The target is a thioredoxin-dependent peroxiredoxin from Bacteroidota, a type of enzyme that reduces peroxides.

Target sequence: MNTLKKGDKAPDFKVNDQDGNSINSEDYKGKKWIVFFYPKASTPGCTAEACNLRDNYEELQKQGYELVGVSADSEKRQKNFKEKYKLPFPLLADENKEVINAFGVWGPKKFMGREFDGIHRTTFVIDETGTIVRVIDKVKTKDHAAQILD

Starting minibinder, 65 residues: REFLKRFSREEIREEAKYQLKENDADDVFDEFVEFFFAVGVISKDEEIEEVVEALRKYIKPDYFQ

Here is the predicted structure of the unmutated complex.
């Protein structure tokens, strides 16, 4: 698993959000932005993480950040997740794992004495030049905005 | 219930205890869901909420952060 690191350029991508709108990474050029990868929409940890970011969204915006969430969930599941919890940021339906693989967050997980592949919960903070300036791979789901703002 | 046909209550509790050393409780529930998809215990997204509720009943509260 070759997770992108501080100093790497954020990869180009074009993937639909929860409403079928094409989200192009080019639209973030000149902007600070945060992409957070979560394993599965509407599960307890993913909900806690997304809700924490929602509850702190005003402060994140005040600091100049745009926010985008990514998982391999369908557009329908992302839409249900966004609507149920009133999430104010787009959720990318990366079913083909284009963005997930480009950031290098798909890989082996050990659980119950077995290995299986999945999304490693990871957040990238990206500056106005498209450079990754922080990688948070030990996400505190109920305190994630504070990790980003630290 | 379906996961208890494949895994004992003690196996589930021991894995939860191990994972809680480095992860919060909600993240541990997410890992169980992913694992159950990977091994075929669940196959449809509609099963997620039932599985999480069942796991809450079988994992002792003192394992939560």
């Amino acid at each position: 698993m070759n997770t992108l690191k501080k100093g790497d350029k954020a990869p180009d991508f074009k993937v639909n959000d929860q409403d079928g709108n094409s989200i192009n990474s080019e639209d973030y050029k000149g902007k600070k932005w945060i992409v957070f990868f979560y394993p599965k929409a509407s599960t307890p940890g993913c909900t806690a993480e997304a809700c924490n970011l929602r509850d702190n969204y005003e402060e994140l915006q005040k600091q100049g950040y745009e926010l985008v969430g990514v998982s391999a969930d369908s557009e329908k599941r992302q839409k249900n997740f966004k609507e149920k919890y009133k999430l104010p940021f787009p959720l990318l339906a990366d079913e083909n794992k284009e963005v997930i693989n480009a950031f290098g967050v798909w890989g082996p997980k050990k659980f119950m004495g077995r290995e299986f592949d999945g999304i490693h919960r990871t957040t990238f903070v990206i500056d106005e030049t498209g450079t990754i300036v922080r990688v948070i791979d030990k996400v505190k789901t109920k305190d994630h905005a504070a990790q980003i703002l630290d | 219930r379906e996961f208890l046909k494949r895994f004992s209550r003690e196996e589930i509790r021991e894995e939860a205890k191990y994972q809680l050393k480095e992860n919060d409780a909600d993240d541990v529930f997410d890992e169980f869901v992913e694992f159950f998809f990977a091994v075929g215990v669940i196959s449809k997204d509609e099963e997620i909420e039932e599985v999480v509720e069942a796991l809450r009943k079988y994992i002792k509260p003192d394992y939560f952060q």

One side of the target's site runs from Pro39 to Cys46, where a loop enters a helix. The other offers a hydrophobic patch of Phe111, Met112 and Phe116. Positive charges, including Lys109, Arg121 and Lys142, dot the site. The binder meets it mainly through helix 3, with help from helices 2 and 4.

Every structure and binding effect described here is a computational prediction, not a measurement. Each trial changes the baseline, the best design so far.

## Trial 1: Position 34

E34Q scores above the starting design and becomes the baseline. On binder helix 3, Gln34 gives up glutamate's salt bridge to target Lys109 but still lies against Pro39 and Phe116. It adds contact with Gly118 and a hydrogen bond to the Ile119 backbone, which may outweigh salt bridges lost here and on binder helix 4.

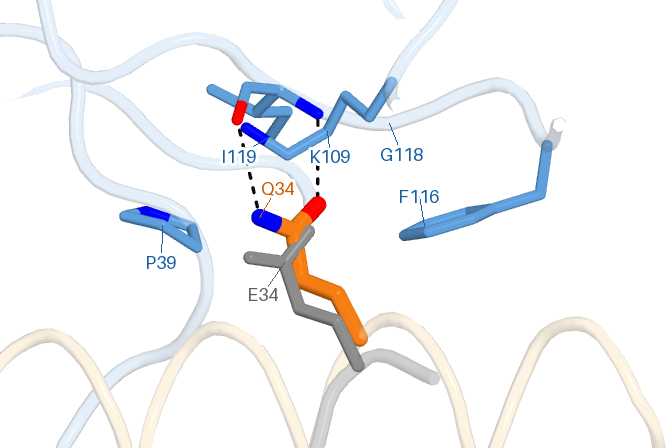
E34Q, with the old side chain gray, the new one orange, and target Pro39, Lys109, Phe116, Gly118 and Ile119 blue. Throughout, dashed lines are the polar contacts of just the one model drawn; the description keeps to bonds found in a majority of the models.

## Trial 2: Positions 27, 34, 37 and 39

D27E+Q34E+F37Y+V39I scores about level with the baseline, which stays. Binder Glu27 still pairs with target Arg121, Tyr37 still meets target Lys40, and position 39 remains peripheral. This time Glu34 also bonds to the target's Ile119 backbone, suggesting that this bond matters more than the residue's charge.

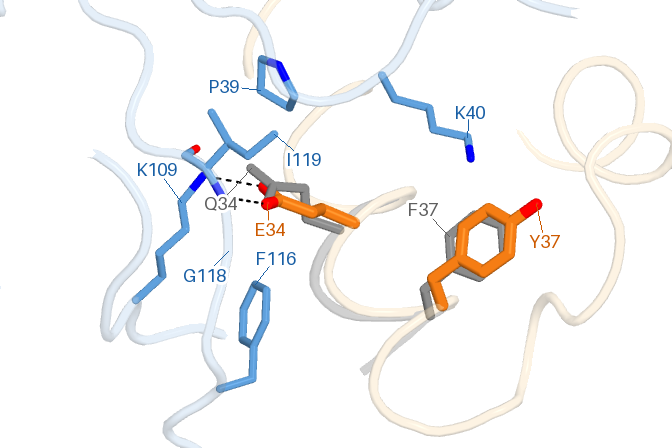
Q34E and F37Y near target Lys40, Lys109, Phe116 and Ile119.

## Trial 3: Positions 34 and 56

Q34A+R56I is a poorer predicted binder. Binder Ala34 keeps target Phe116 but cannot reach Pro39, Gly118 or Ile119. Since binder Arg56 only grazed target Pro44, the shortened side chain at 34 is the likelier cause.

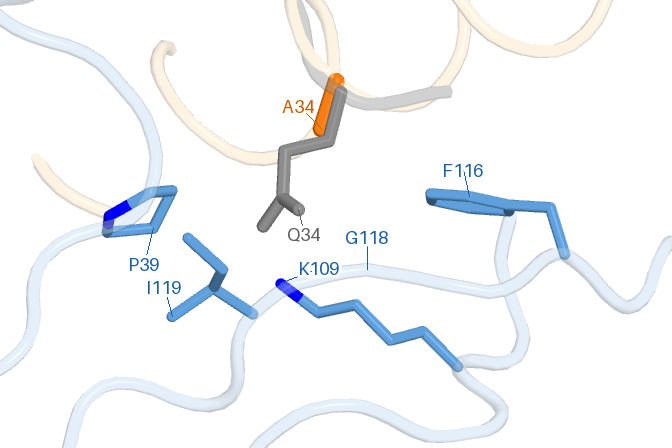
Q34A beside target Pro39, Phe116, Gly118 and Ile119.

## Trial 4: Positions 15 and 35

With E15D+F35H, the design scores far below the baseline. Asp15, on binder helix 2, keeps glutamate's contacts, whereas His35 loses target Met112 and Arg114, and binder Gln34 loses its hydrogen bond. A smaller, more polar ring probably covers the hydrophobic patch less well, though neither change is tested alone.

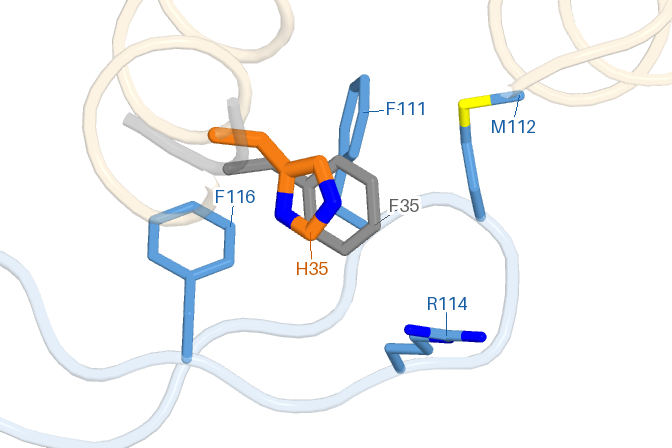
F35H with target Phe111, Met112, Arg114 and Phe116.

## Trial 5: Positions 30 and 31

D30N+E31Y gives a far poorer predicted binder. Binder Asn30 preserves the hydrogen bonds to target Thr43, Gly45 and Cys46 but loses the salt bridge to Arg121. Binder Tyr31 touches target Lys109 without pairing with its charge. Removing two acids opposite basic residues plausibly explains the drop, although the bond to target Ile119 also disappears.

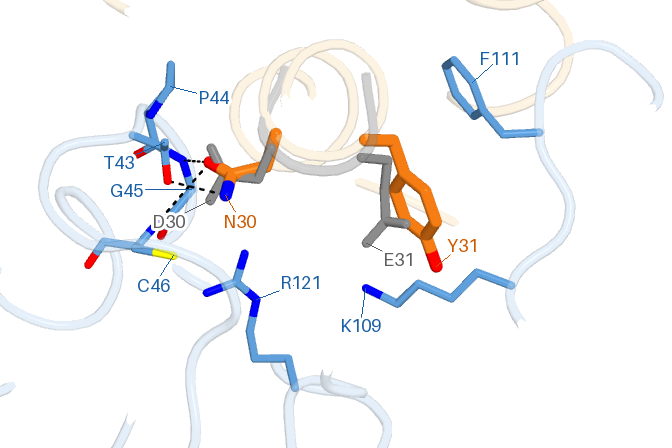
D30N+E31Y facing target Thr43, Gly45, Cys46, Lys109 and Arg121.

## Trial 6: Positions 15, 32, 35 and 48

E15V+F32W+F35N+I48Y scores far below the baseline. The first three positions normally meet the target's hydrophobic patch, and binder Ile48 rests on target Lys40. The variant cannot be placed reliably on the target, so there are no new contacts to help apportion blame.

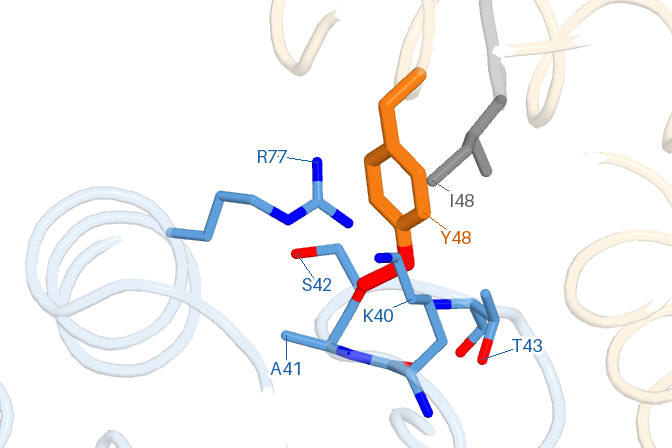
I48Y with target Lys40, Thr43 and Arg77.

## Trial 7: Position 15

E15W alone makes a much poorer predicted binder. Tryptophan still touches target Phe111 and Met112, but glutamate's hydrogen bond to the Met112 backbone is gone. Even beside a hydrophobic patch, a large ring apparently cannot replace a well-placed hydrogen bond acceptor.

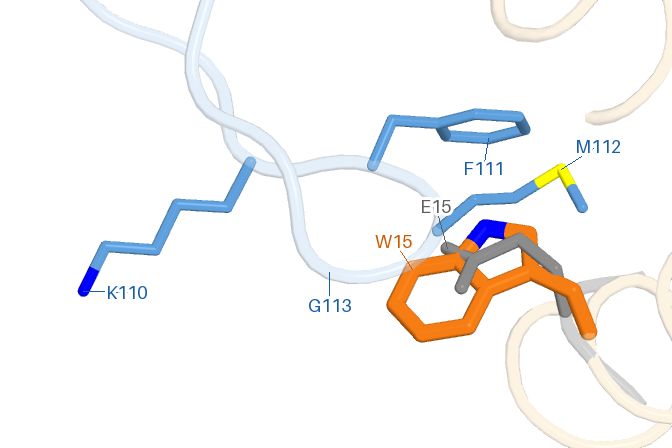
E15W beside target Phe111 and Met112.

## Trial 8: Positions 26, 29, 37 and 65

D26G+F29Q+F37M+Q65N scores above the baseline, and all four changes carry forward. Binder Gly26 keeps its backbone hydrogen bond to target Gly45 while losing the Pro44 contact and Lys142 salt bridge. Gln29 and Met37 meet target Pro44 and Lys40, respectively, as the phenylalanines did, and the binder's terminal Asn65 has no lasting partner. These contacts do not explain the gain.

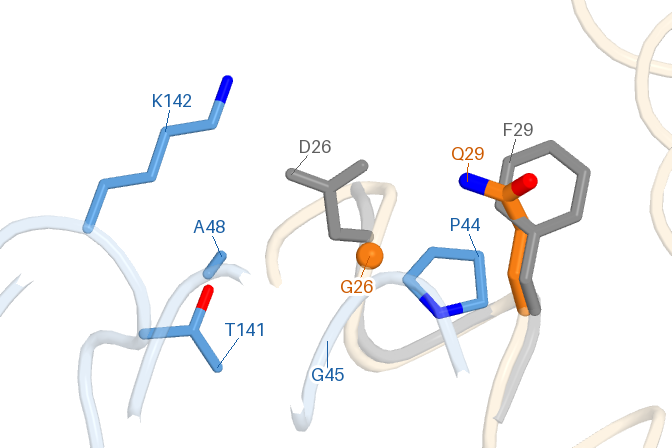
D26G and F29Q near target Pro44, Gly45 and Lys142.

## Trial 9: Position 52

V52L leaves predicted binding essentially unchanged and is not kept. From binder helix 4, either side chain rests on target Pro44, and the extra carbon finds no new partner.

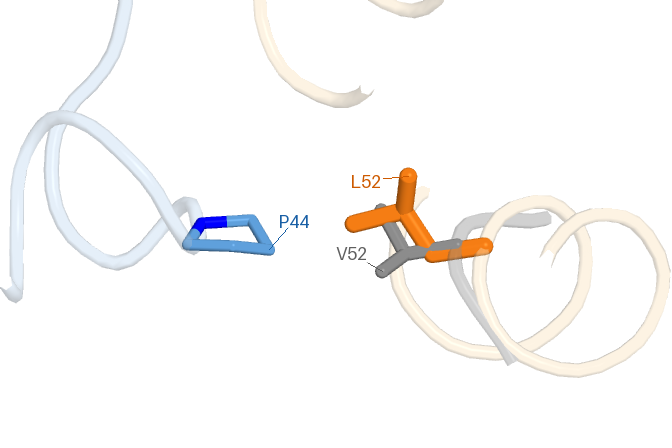
V52L against target Pro44.

## Trial 10: Position 29

Q29K roughly ties with the baseline, which stands. Lysine leans on target Pro44 as glutamine and phenylalanine did, suggesting that several kinds of side chain can supply this contact.

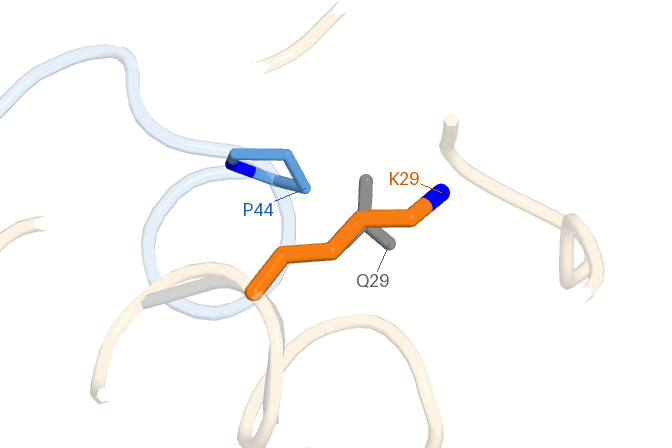
Q29K beside target Pro44.

## Trial 11: Positions 30 and 52

D30W+V52W is a far poorer predicted binder, and no dependable model of the complex emerges. Tryptophan cannot reproduce binder Asp30's network with target Thr43, Gly45, Cys46 and Arg121. That is a likely cause, though bulk at position 52 could also crowd target Pro44.

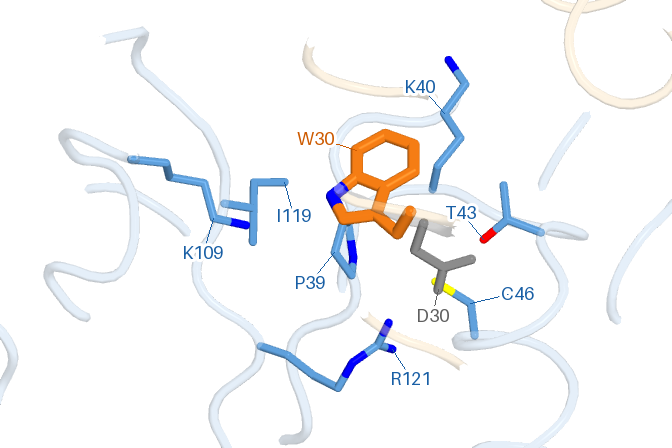
D30W with target Thr43, Cys46 and Arg121.

## Trial 12: Position 15

E15R scores below the baseline. Like tryptophan, arginine retains contact with target Phe111 and Met112 but loses the bond to the Met112 backbone. Both side chains are hydrogen bond donors, which supports the idea that this spot needs an acceptor.

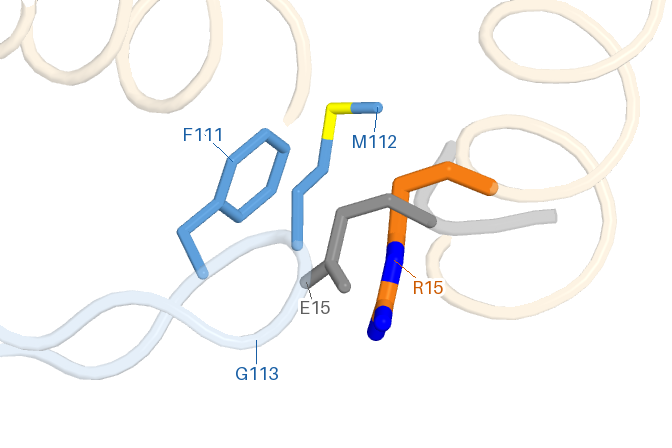
E15R near target Phe111, Met112 and Gly113.

## Trial 13: Position 38

A38L yields a poorer predicted binder. Both residues touch target Phe116, but with leucine, binder Gly26 loses its bond to target Gly45 and binder Gln34 leaves target Pro39. The larger side chain may nudge helix 3 out of position.

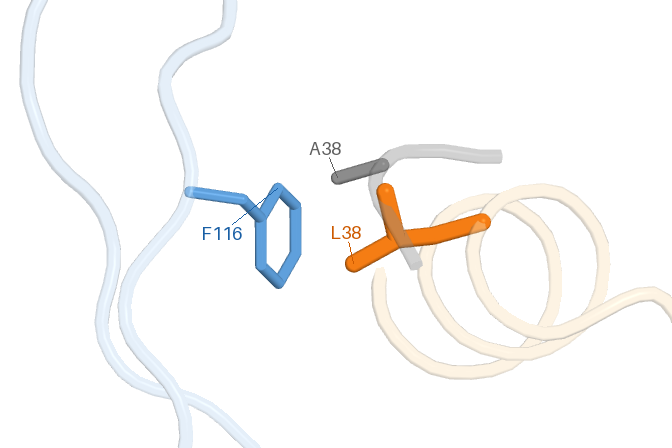
A38L against target Phe116.

## Trial 14: Positions 24 and 26

D24S+G26Y is a better predicted binder and becomes the baseline. Binder Tyr26 lies against target Pro44 and Lys142 while keeping the Gly45 backbone bond. In the preceding binder loop, Ser24 gives up aspartate's hydrogen bonds to target Thr141. Binder Asp27 now bonds to that threonine and leaves target Arg121. Aromatic rings pack well against proline and lysine, which may explain the gain, but the two changes are not separated.

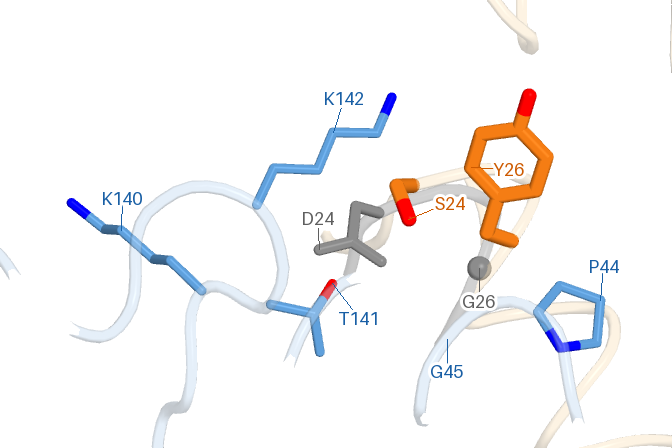
D24S+G26Y near target Pro44, Gly45, Thr141 and Lys142.

## Trial 15: Positions 52 and 56

Together, V52L+R56K score below the baseline. Binder Leu52 still meets target Pro44, and neither residue at 56 holds a target contact. V52L was neutral earlier, so R56K or the newer baseline may be responsible; the contacts offer no explanation.

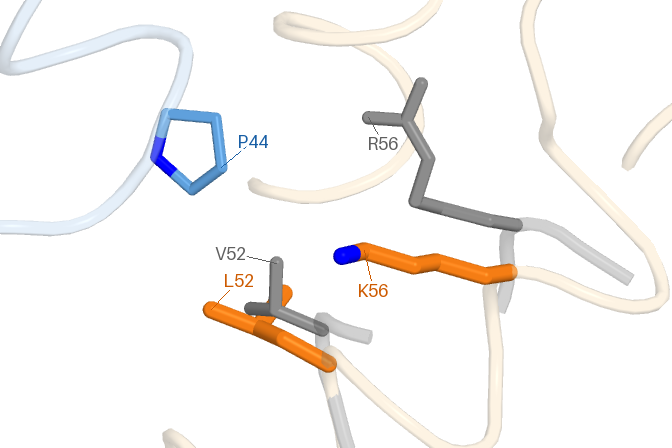
V52L+R56K with target Pro44.

## Trial 16: Positions 26, 29, 37 and 57

Y26D+Q29K+M37F+K57E makes a poorer predicted binder. Binder Asp26 trades the ring's packing against target Lys142 for a salt bridge. Positions 29 and 37 keep their partners, and 57 has none. Losing tyrosine may matter, but binder Gln34 and Asp45 also shed contacts.

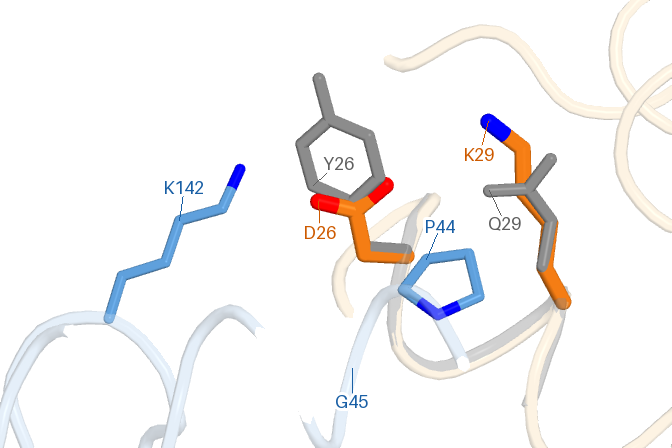
Y26D and Q29K beside target Pro44, Gly45 and Lys142.

## Trial 17: Position 17

K17L scores below the baseline. Neither side chain at this helix 2 position steadily touches the target, so any cause may lie within the binder itself.

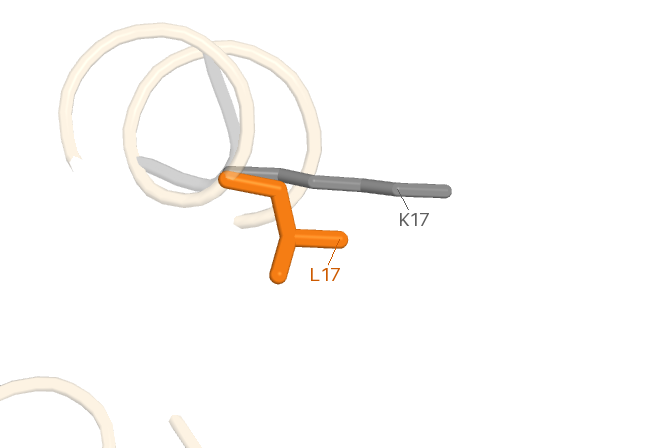
K17L, with no target residue near enough to draw.

## Trial 18: Position 5

With K5R, predicted binding is about the same, and the baseline is retained. The change conserves a positive charge on binder helix 1, where neither residue engages the target.

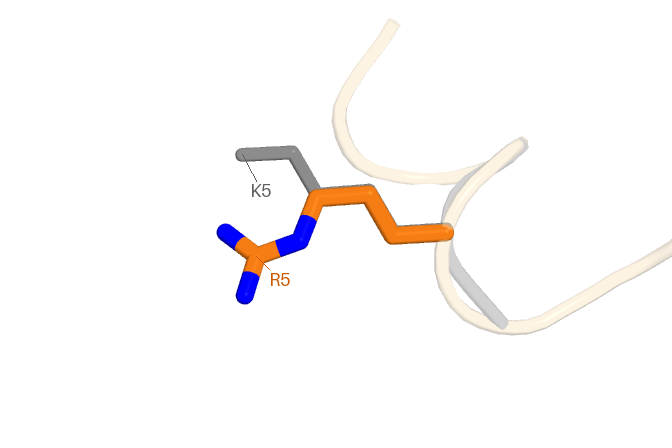
K5R, with no target residue in drawing range.

## Trial 19: Position 26

Y26L is a poorer predicted binder. Leucine still touches target Pro44 and Lys142, but the backbone bond to Gly45, present with aspartate, glycine and tyrosine, is lost. The side chain seems to influence how the binder's backbone sits.

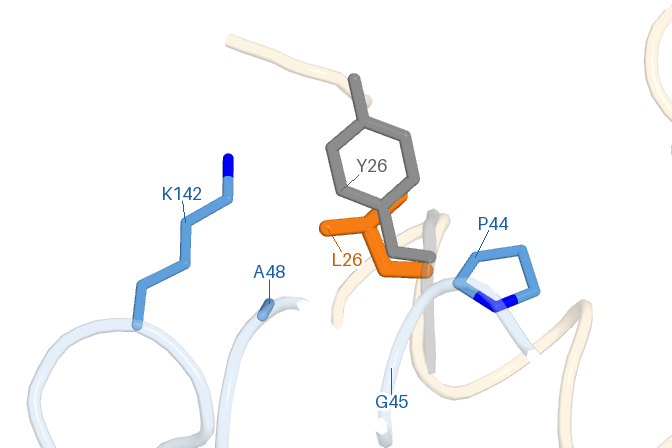
Y26L near target Pro44, Gly45 and Lys142.

## The final design

The best design comes from trial 14 and carries D24S+D26Y+F29Q+E34Q+F37M+Q65N relative to the start. It is a far better predicted binder than the starting design, with a confidently modelled interface.

Final sequence: REFLKRFSREEIREEAKYQLKENSAYDVQDEFVQFFMAVGVISKDEEIEEVVEALRKYIKPDYFN

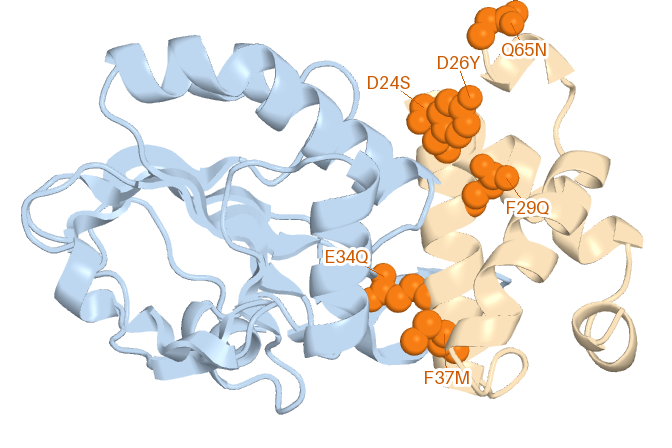
The final complex, with the target pale blue, the binder pale orange, and side chains that differ from the start as orange spheres.

The predictions favor a binder whose helix 3 combines hydrogen bonds to the target's backbone with complementary charge. That means tyrosine at 26, packed against target Pro44 and Lys142 with its backbone bonded to Gly45; acids at 30 and 31, facing target Arg121 and Lys109; and a polar side chain at 34, such as glutamine, long enough to reach target Ile119. At the hydrophobic patch, they favor binder Phe35, a small residue at 38, and glutamate at 15 to bond with the target's Met112 backbone. The evidence for 30, 31 and 35 comes only from combined changes.

Binder positions 29 and 37 appear more tolerant. The predictions argue against neutralizing the acid pair, shortening 34, making 35 polar, adding bulk at 30 or 38, or removing the acceptor at 15.